Student: The target is a MOSC domain-containing protein from Sphingomonadales, with this sequence: MEATVIALASDAIHRVSKIRRDSLRLIAGLGVEADAHAGLTMQHRSRWVKQRTVPNLRQVHLIHGELFEDLAGKGFDVAPAVMGENVTTRGIDLLNLSQGARLRLGGALIEITGLRNPCFKLNQIAPGLMEAVLEKGPGKTLNRKAGIMAIVIESGEVAVGDSITLESTPAIRVPLKPV

The starting antibody Fv, numbered sequentially along each chain, is: VH: QVQLTESGPGLVAPSQSLSITCTVSGFSLTKYQVHWVRQPPGKGLEWLVVILADGSATYNSALKSRLSISKDNSKSQVFLKMNSLQTDDTAMYYCARLNFDTYWGQGTTLTVSS VL: DIELTQSPATLSVTPGDSVSLSCRASQSVNILLHWYQQKSHESPRLLIKYASESVSGIPSRFSGSGSGTDFTLSINSVETEDFGMYFCQQSRTRAVTFGGGTKLEIK

This is the structural model for those sequences.
Amino acid sequence: MEATVIALASDAIHRVSKIRRDSLRLIAGLGVEADAHAGLTMQHRSRWVKQRTVPNLRQVHLIHGELFEDLAGKGFDVAPAVMGENVTTRGIDLLNLSQGARLRLGGALIEITGLRNPCFKLNQIAPGLMEAVLEKGPGKTLNRKAGIMAIVIESGEVAVGDSITLESTPAIRVPLKPV
Amino acid sequence: QVQLTESGPGLVAPSQSLSITCTVSGFSLTKYQVHWVRQPPGKGLEWLVVILADGSATYNSALKSRLSISKDNSKSQVFLKMNSLQTDDTAMYYCARLNFDTYWGQGTTLTVSS
Amino acid sequence: DIELTQSPATLSVTPGDSVSLSCRASQSVNILLHWYQQKSHESPRLLIKYASESVSGIPSRFSGSGSGTDFTLSINSVETEDFGMYFCQQSRTRAVTFGGGTKLEIK
Repeated sequence: MEATVIALASDAIHRVSKIRRDSLRLIAGLGVEADAHAGLTMQHRSRWVKQRTVPNLRQVHLIHGELFEDLAGKGFDVAPAVMGENVTTRGIDLLNLSQGARLRLGGALIEITGLRNPCFKLNQIAPGLMEAVLEKGPGKTLNRKAGIMAIVIESGEVAVGDSITLESTPAIRVPLKPV
Repeated sequence: QVQLTESGPGLVAPSQSLSITCTVSGFSLTKYQVHWVRQPPGKGLEWLVVILADGSATYNSALKSRLSISKDNSKSQVFLKMNSLQTDDTAMYYCARLNFDTYWGQGTTLTVSS
Repeated sequence: DIELTQSPATLSVTPGDSVSLSCRASQSVNILLHWYQQKSHESPRLLIKYASESVSGIPSRFSGSGSGTDFTLSINSVETEDFGMYFCQQSRTRAVTFGGGTKLEIK
């Protein structure tokens, strides 16, 4: 099975869910054109850290579409873009990609930076949704299932149905961490 | 390709029990939840119960004392039982998938009459 | 339980008119609100999902809007095949609920 884009979304307004689109323009260094999260930098949102500006490592949010089947069985009704992702995929194991791996999405090239850290705002969508995508693993490890984050390396257009190709990956795999 | 098909007794006397079966194809009961919804003649839709992939269930609170749901994953069947039937339980009974993608069965009519 | 209140109960219109149907939730359902059409003796047919998302095979004259507690289904230029019942349904909770319906009938 070849990896493909099955849904795309963006929103000019900061909110949990995004609006479905037939195509997106990805802009190198910035992210998704006209999306509220586009930019060279972003603010640190931790309550424990004084507010400060850092490089934007969260320019594009991707979720594997196979997650929605798992969630449906657990009683959650979520669809592409509802959890705020820009790109919904099929046929690629996003969570096992290396940090630094590069994916070709249609005409655009992105580099994987880490995991999406789920937040309590997912529970505004449905009670218990954050916990459903943040599972406890062996020991005290947490399995974050709400997708991955990336930066845009080469600008381009991405359309629903476009192929996804792993163009390069680090020689030594670097497991993803929350970014 | 996803299908849900209800089968039931059609006519039942008051105070007896309803047993209806939803047979599914095109998906696994180990991965998807199934809902039961009924519709009295000329009235709206009333949700009854859902059975989740893991076999756990959530019931309509007003009907919980009379409802039970179970399934056989290997036979692709979901079973609904309702006890102490009355004439106002007369309705069309549907099984459905209502999460992410939506699929409805054609329904089975239950008439509760002496 | 999340109660859904639909209004009006009945809309009498002439083919070619444009109409709006309302659904109000007793508490926020975010965008987890869906619209169905039901004709006599048929299963419900999904028209709009997630408040405003189009469904394959549904005419473009059907559109949805809203979020939170207030939702609208719009039908631009009603056609004769559109007459029937319309229901909203929320899926924010496992215990889904349906609105009481709006009947769209010919004037």

Tutor: Every structure and outcome here is a prediction, and none rests on a binding measurement.

Student: What happens with lysine in place of light Leu32 and tyrosine in place of light Arg92?

Tutor: Predicted affinity falls sharply. In the starting design, our reference, both residues rest against target Ile125, and Arg92 also hydrogen-bonds to the backbone of target Gln124 and Ile125. The new design cannot be placed reliably on the target, so its contacts are unknown and neither swap can be singled out.

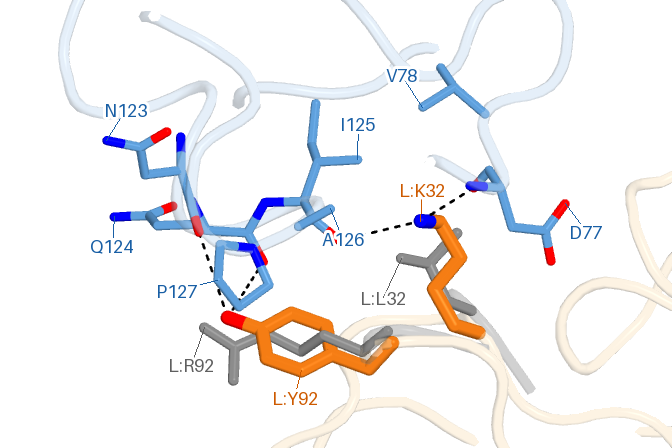
Light Leu32 to lysine and Arg92 to tyrosine near target Asp77 and Asn123 to Pro127, with old side chains gray, new ones orange and the target blue. These views use one predicted model apiece and draw its polar contacts as dashes; the description keeps to bonds found in a majority of the models.

Student: What about phenylalanine in place of light Arg92, with glutamine in place of light Arg94?

Tutor: Predicted affinity decreases greatly. Phe92 lies against target Ile125, Ala126 and Pro127, while Gln94 still meets target Gly75. However, both CDR-L3 arginines lose their hydrogen bonds to the target backbone, including that of Arg94 to Lys74. Packing alone seems a poor substitute.

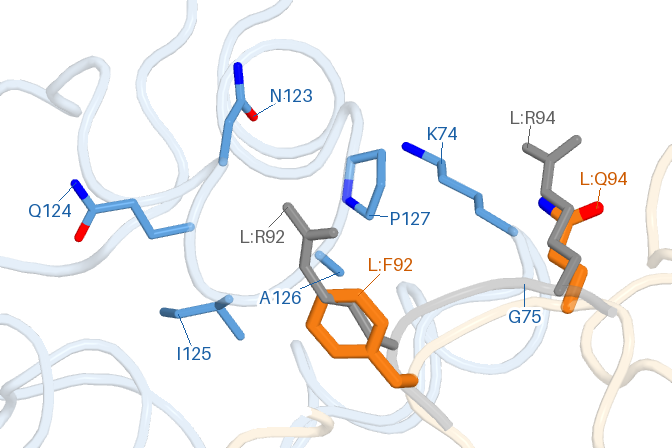
Light Arg92 to phenylalanine and Arg94 to glutamine, with target Lys74, Gly75 and Asn123 to Pro127.

Student: And serine in place of heavy Asn99?

Tutor: Predicted affinity rises, and this design becomes the reference. Both side chains sit in CDR-H3 against target Ala72 and Asp77. The smaller one may fit more easily, but the contacts show no clear cause.

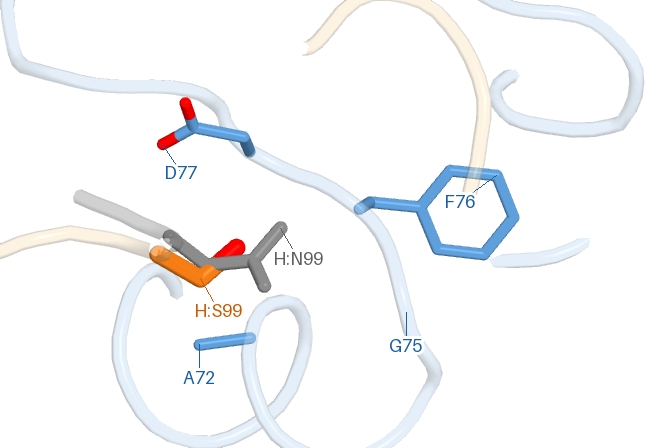
Heavy Asn99 to serine, beside target Ala72 and Asp77.

Student: With Ser99 kept, how does asparagine in place of light Ile31 fare?

Tutor: It brings a large fall in predicted affinity. Ile31, in CDR-L1, packs against target Val82, which asparagine only grazes. A polar amide is probably a poor partner for that hydrophobic side chain.

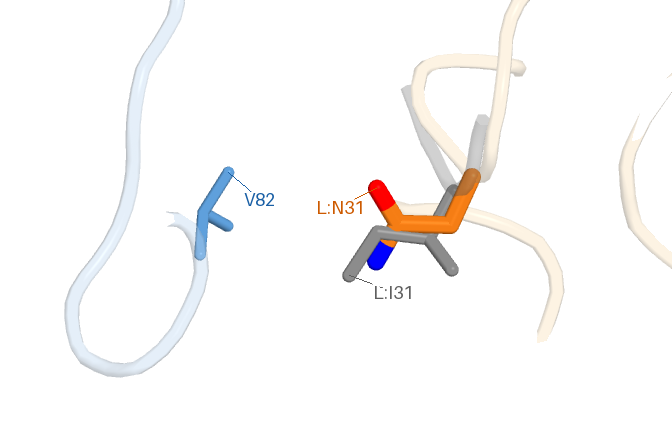
Light Ile31 to asparagine, beside target Val82.

Student: Suppose we put valine in place of heavy Ala53 and phenylalanine in place of light His34?

Tutor: Predicted affinity falls a long way. Val53 keeps alanine's packing and backbone hydrogen bond with target Gly73. Phe34 cannot make histidine's hydrogen bond to target Asp77, and heavy Tyr32 loses its hold on target Glu69. Depriving Asp77 of a partner is a plausible cause, though the swaps are not separated.

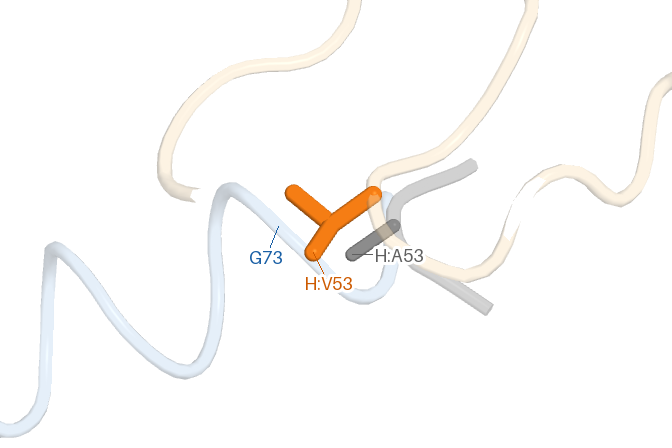
Heavy Ala53 to valine, beside target Gly73.

Student: What does isoleucine in place of light Arg92 do alone?

Tutor: Predicted affinity decreases steeply. Arginine's bonds to the backbone of target Gln124 and Ile125 vanish, and isoleucine finds no lasting contact. The whole binder shifts, and heavy Phe100 loses its backbone hydrogen bond to target Asp77. That suggests Arg92 helps anchor the pose.

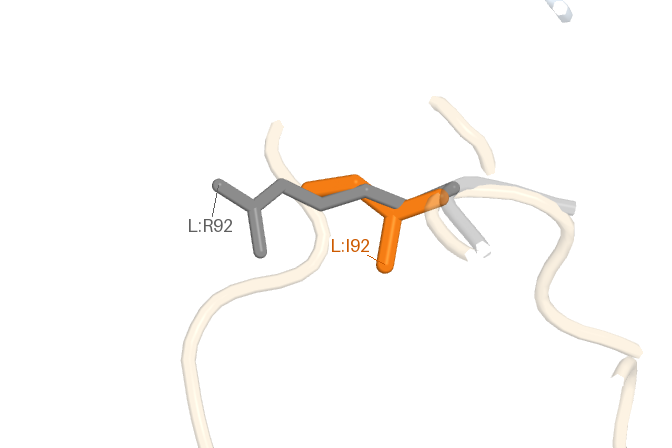
Light Arg92 to isoleucine, with the old binder laid onto the new pose and no target residue near enough to draw.

Student: How about tryptophan in place of heavy Phe100?

Tutor: Predicted affinity is essentially unchanged, so the reference keeps phenylalanine. Tryptophan preserves the packing against target Phe68 and the backbone hydrogen bond to Asp77, and also reaches target Ala79 and Pro80. There appears to be room for a larger ring, but no reward for it.

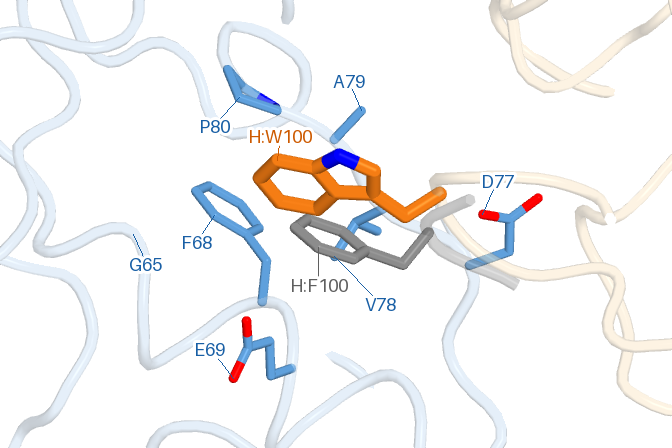
Heavy Phe100 to tryptophan, with target Phe68, Asp77, Ala79 and Pro80.

Student: And tyrosine in place of heavy Lys31?

Tutor: Predicted affinity falls. Both residues only brush target Glu69 and Gly73 from CDR-H1, so the contacts explain little. Lysine does form a salt bridge with Glu69 in the starting design, and its positive charge may still help at a distance.

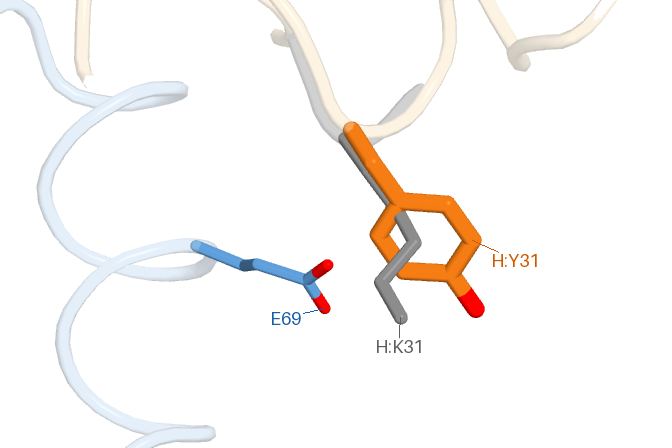
Heavy Lys31 to tyrosine, near target Glu69.

Student: What comes of phenylalanine in place of light Glu53?

Tutor: Predicted affinity increases, making this the new reference. CDR-L2 gives up a salt bridge with target Arg20, and the ring instead packs against Arg20, Ala81 and Val82. Covering that partly hydrophobic patch may be worth more than a charge pair competing with water. Elsewhere, light Asn30 meets target Gln124 and Ile125, and light Lys49 forms a salt bridge with target Asp77, although heavy Tyr32 loses its hydrogen bond to target Glu69.

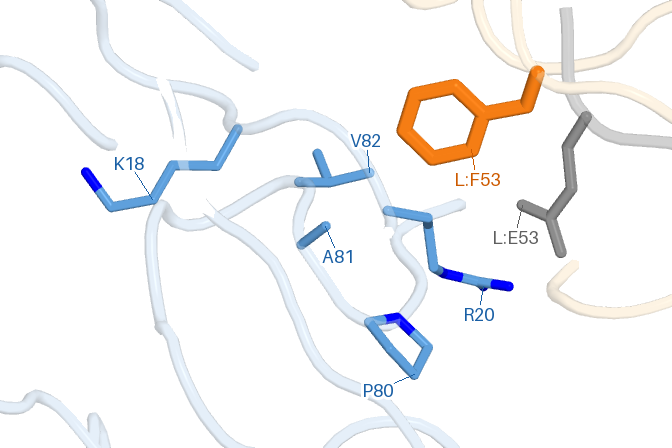
Light Glu53 to phenylalanine, with target Arg20, Ala81 and Val82.

Student: Building on that, what about aspartate in place of heavy Ser99 and methionine in place of light Leu32?

Tutor: Predicted affinity rises, and both swaps enter the reference. Asp99 keeps serine's contact with target Ala72 but no longer packs against Asp77. The flexible Met32 keeps leucine's contact with target Ile125 and also reaches Asp77. Heavy Phe100 gains target Ala72, while light Arg92 loses its bond to the target's Ile125 backbone. Better packing may explain the gain, but neither swap can take the credit alone.

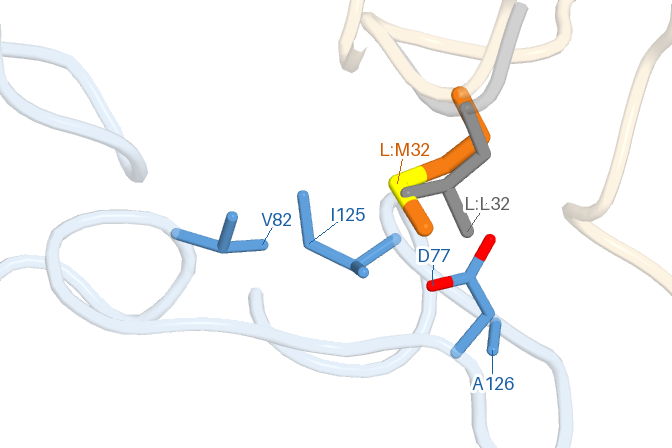
Light Leu32 to methionine, with target Asp77 and Ile125.

Student: What if glutamate returns in place of light Phe53?

Tutor: Predicted affinity decreases. The salt bridge with target Arg20 comes back, but the packing against Ala81 and Val82 goes, and light Tyr50 loses touch with target Val78. This supports the idea that the patch prefers a ring to a matching charge.

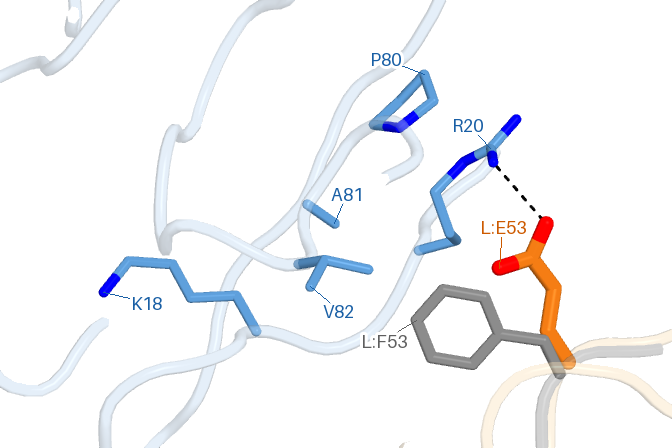
Light Phe53 to glutamate, with target Arg20, Ala81 and Val82.

Student: And serine in place of light Tyr50, with aspartate in place of light Phe53?

Tutor: The fall in predicted affinity is large. Tyr50 hydrogen-bonds to target Asp77 and lies across Asp77, Val78, Ala79 and Val82, whereas serine scarcely reaches the surface. Asp53 touches only target Arg20, without a salt bridge. Removing both rings probably leaves this patch poorly covered.

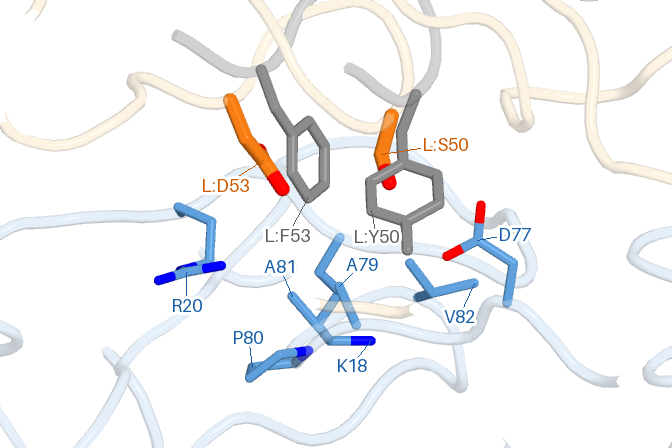
Light Tyr50 to serine and Phe53 to aspartate, with target Arg20, Asp77 and Ala79 to Val82.

Student: How does phenylalanine in place of heavy Leu52 do?

Tutor: Predicted affinity falls. Leucine, in CDR-H2, rests against target Lys74. The ring settles on target Gly75 instead, and light Arg94 loses its packing there, so the extra bulk may be crowding a neighbour.

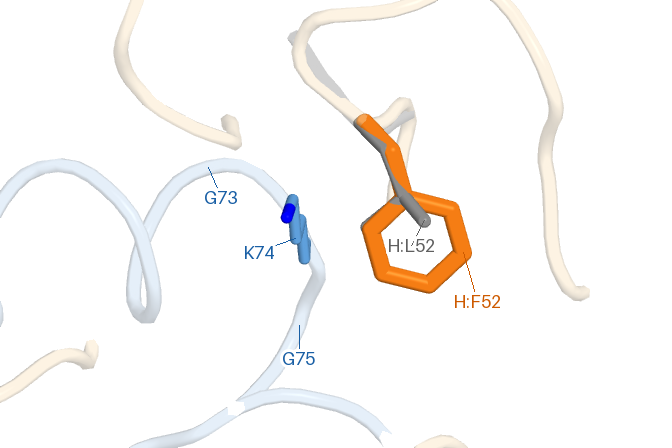
Heavy Leu52 to phenylalanine, with target Gly73, Lys74 and Gly75.

Student: What does isoleucine in place of light Arg92 do in the current reference?

Tutor: Predicted affinity decreases again, though less severely. Isoleucine now touches target Ile125, but arginine's contact with Pro127 and its hydrogen bonds, here to the backbone of Asn123 and Gln124, are lost. A hydrocarbon side chain has nothing to donate to backbone carbonyls.

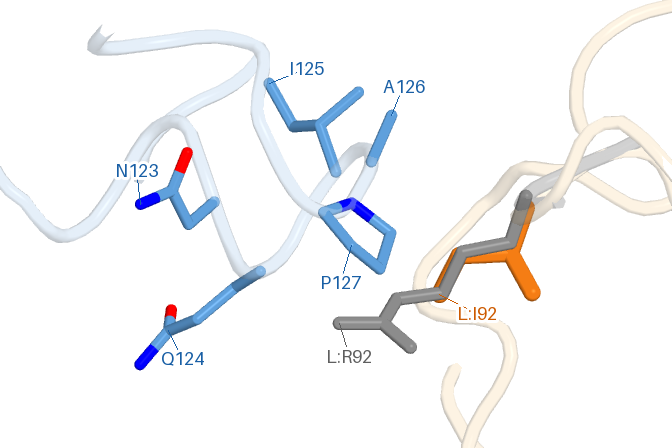
Light Arg92 to isoleucine, with target Asn123 to Pro127.

Student: What about leucine in place of light Tyr50 and lysine in place of light Ser91?

Tutor: Predicted affinity falls heavily. Both original residues hydrogen-bond to target Asp77, and neither replacement does. Leucine keeps little of tyrosine's packing, and lysine, though still against Asp77, bonds to the backbone of target Gly75. Light Lys49 also loses its salt bridge. Asp77 seems to need well-placed donors more than another positive charge nearby.

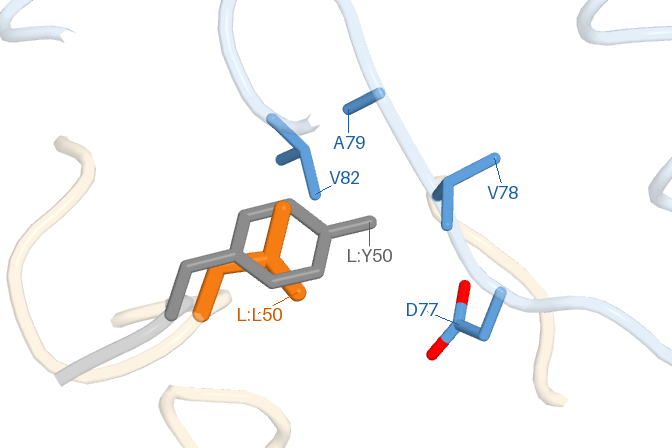
Light Tyr50 to leucine, with target Asp77, Val78, Ala79 and Val82.

Student: And isoleucine in place of heavy Phe100?

Tutor: There is a large decrease in predicted affinity. Isoleucine still meets target Phe68 and Ala79, but loses Glu69, Ala72 and the backbone hydrogen bond to Asp77. Heavy Gln33 also loses its bond to the target's Ala72 backbone. Since tryptophan is tolerated, a broad aromatic side chain may be what seats this loop.

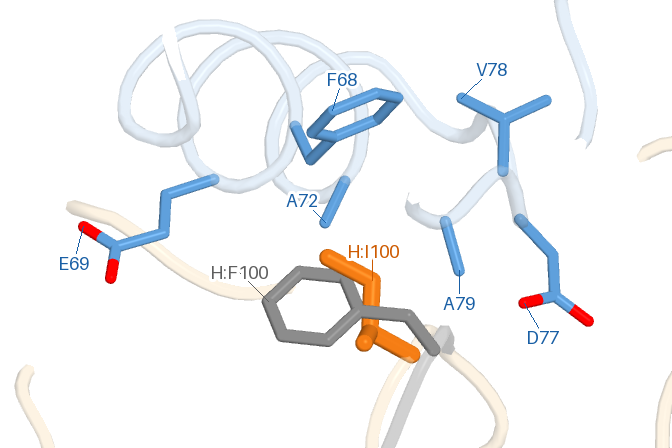
Heavy Phe100 to isoleucine, with target Phe68, Glu69, Ala72, Asp77 and Ala79.

Student: What happens with tyrosine in place of light Arg94?

Tutor: Predicted affinity falls sharply. Arginine bonds to the backbone of target Lys74 and packs against Gly75. With tyrosine the pose is too uncertain to read contacts from, so losing that anchor is only a likely explanation.

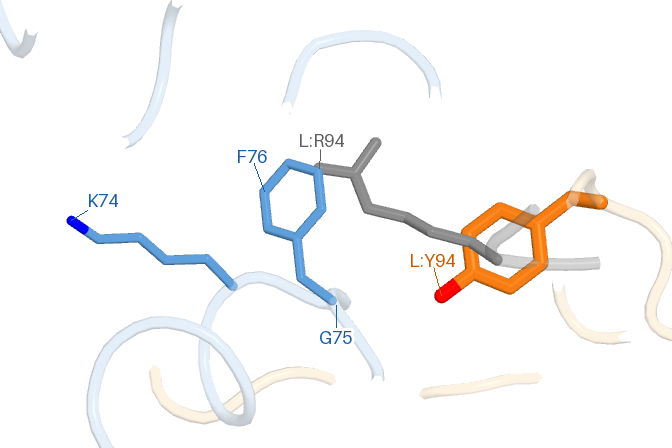
Light Arg94 to tyrosine, laid onto the earlier design's pose, with target Lys74, Gly75 and Phe76.

Student: Which design comes out best overall?

Tutor: The one with heavy Asp99, light Met32 and light Phe53. Its predicted affinity is far above that of the start, and its interface is modelled with confidence. Its sequence is: VH: QVQLTESGPGLVAPSQSLSITCTVSGFSLTKYQVHWVRQPPGKGLEWLVVILADGSATYNSALKSRLSISKDNSKSQVFLKMNSLQTDDTAMYYCARLDFDTYWGQGTTLTVSS VL: DIELTQSPATLSVTPGDSVSLSCRASQSVNIMLHWYQQKSHESPRLLIKYASFSVSGIPSRFSGSGSGTDFTLSINSVETEDFGMYFCQQSRTRAVTFGGGTKLEIK

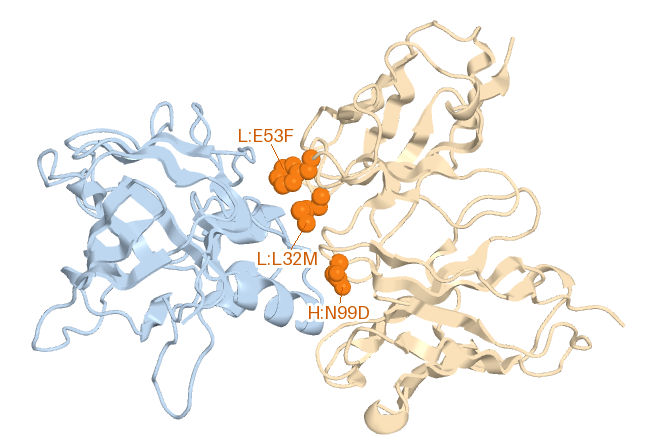
The final complex, with the target pale blue, the binder pale orange and side chains that differ from the start as orange spheres.

Student: So what does this target want from a binder?

Tutor: The predictions favor surrounding target Asp77 with polar partners: light His34, Tyr50, Ser91 and Lys49, plus the backbone of heavy Phe100. They also favor arginines at light 92 and 94, long donors that reach the target backbone around Gln124 and at Lys74.

Around those bonds, they favor close packing. That means an aromatic ring at heavy 100 against target Phe68 and Ala79, and rings at light 50 and 53 over the patch around target Ala79, Val82 and Arg20. Hydrophobic side chains suit light 31, near target Val82, and light 32, against target Ile125. At heavy 99, serine is favored over asparagine, while aspartate is supported only alongside light Met32.

They disfavor stripping Asp77 of partners, trading either arginine for a ring or a hydrophobic side chain, putting rings at heavy 31 or 52, and giving up the packing of light Phe53 for a salt bridge.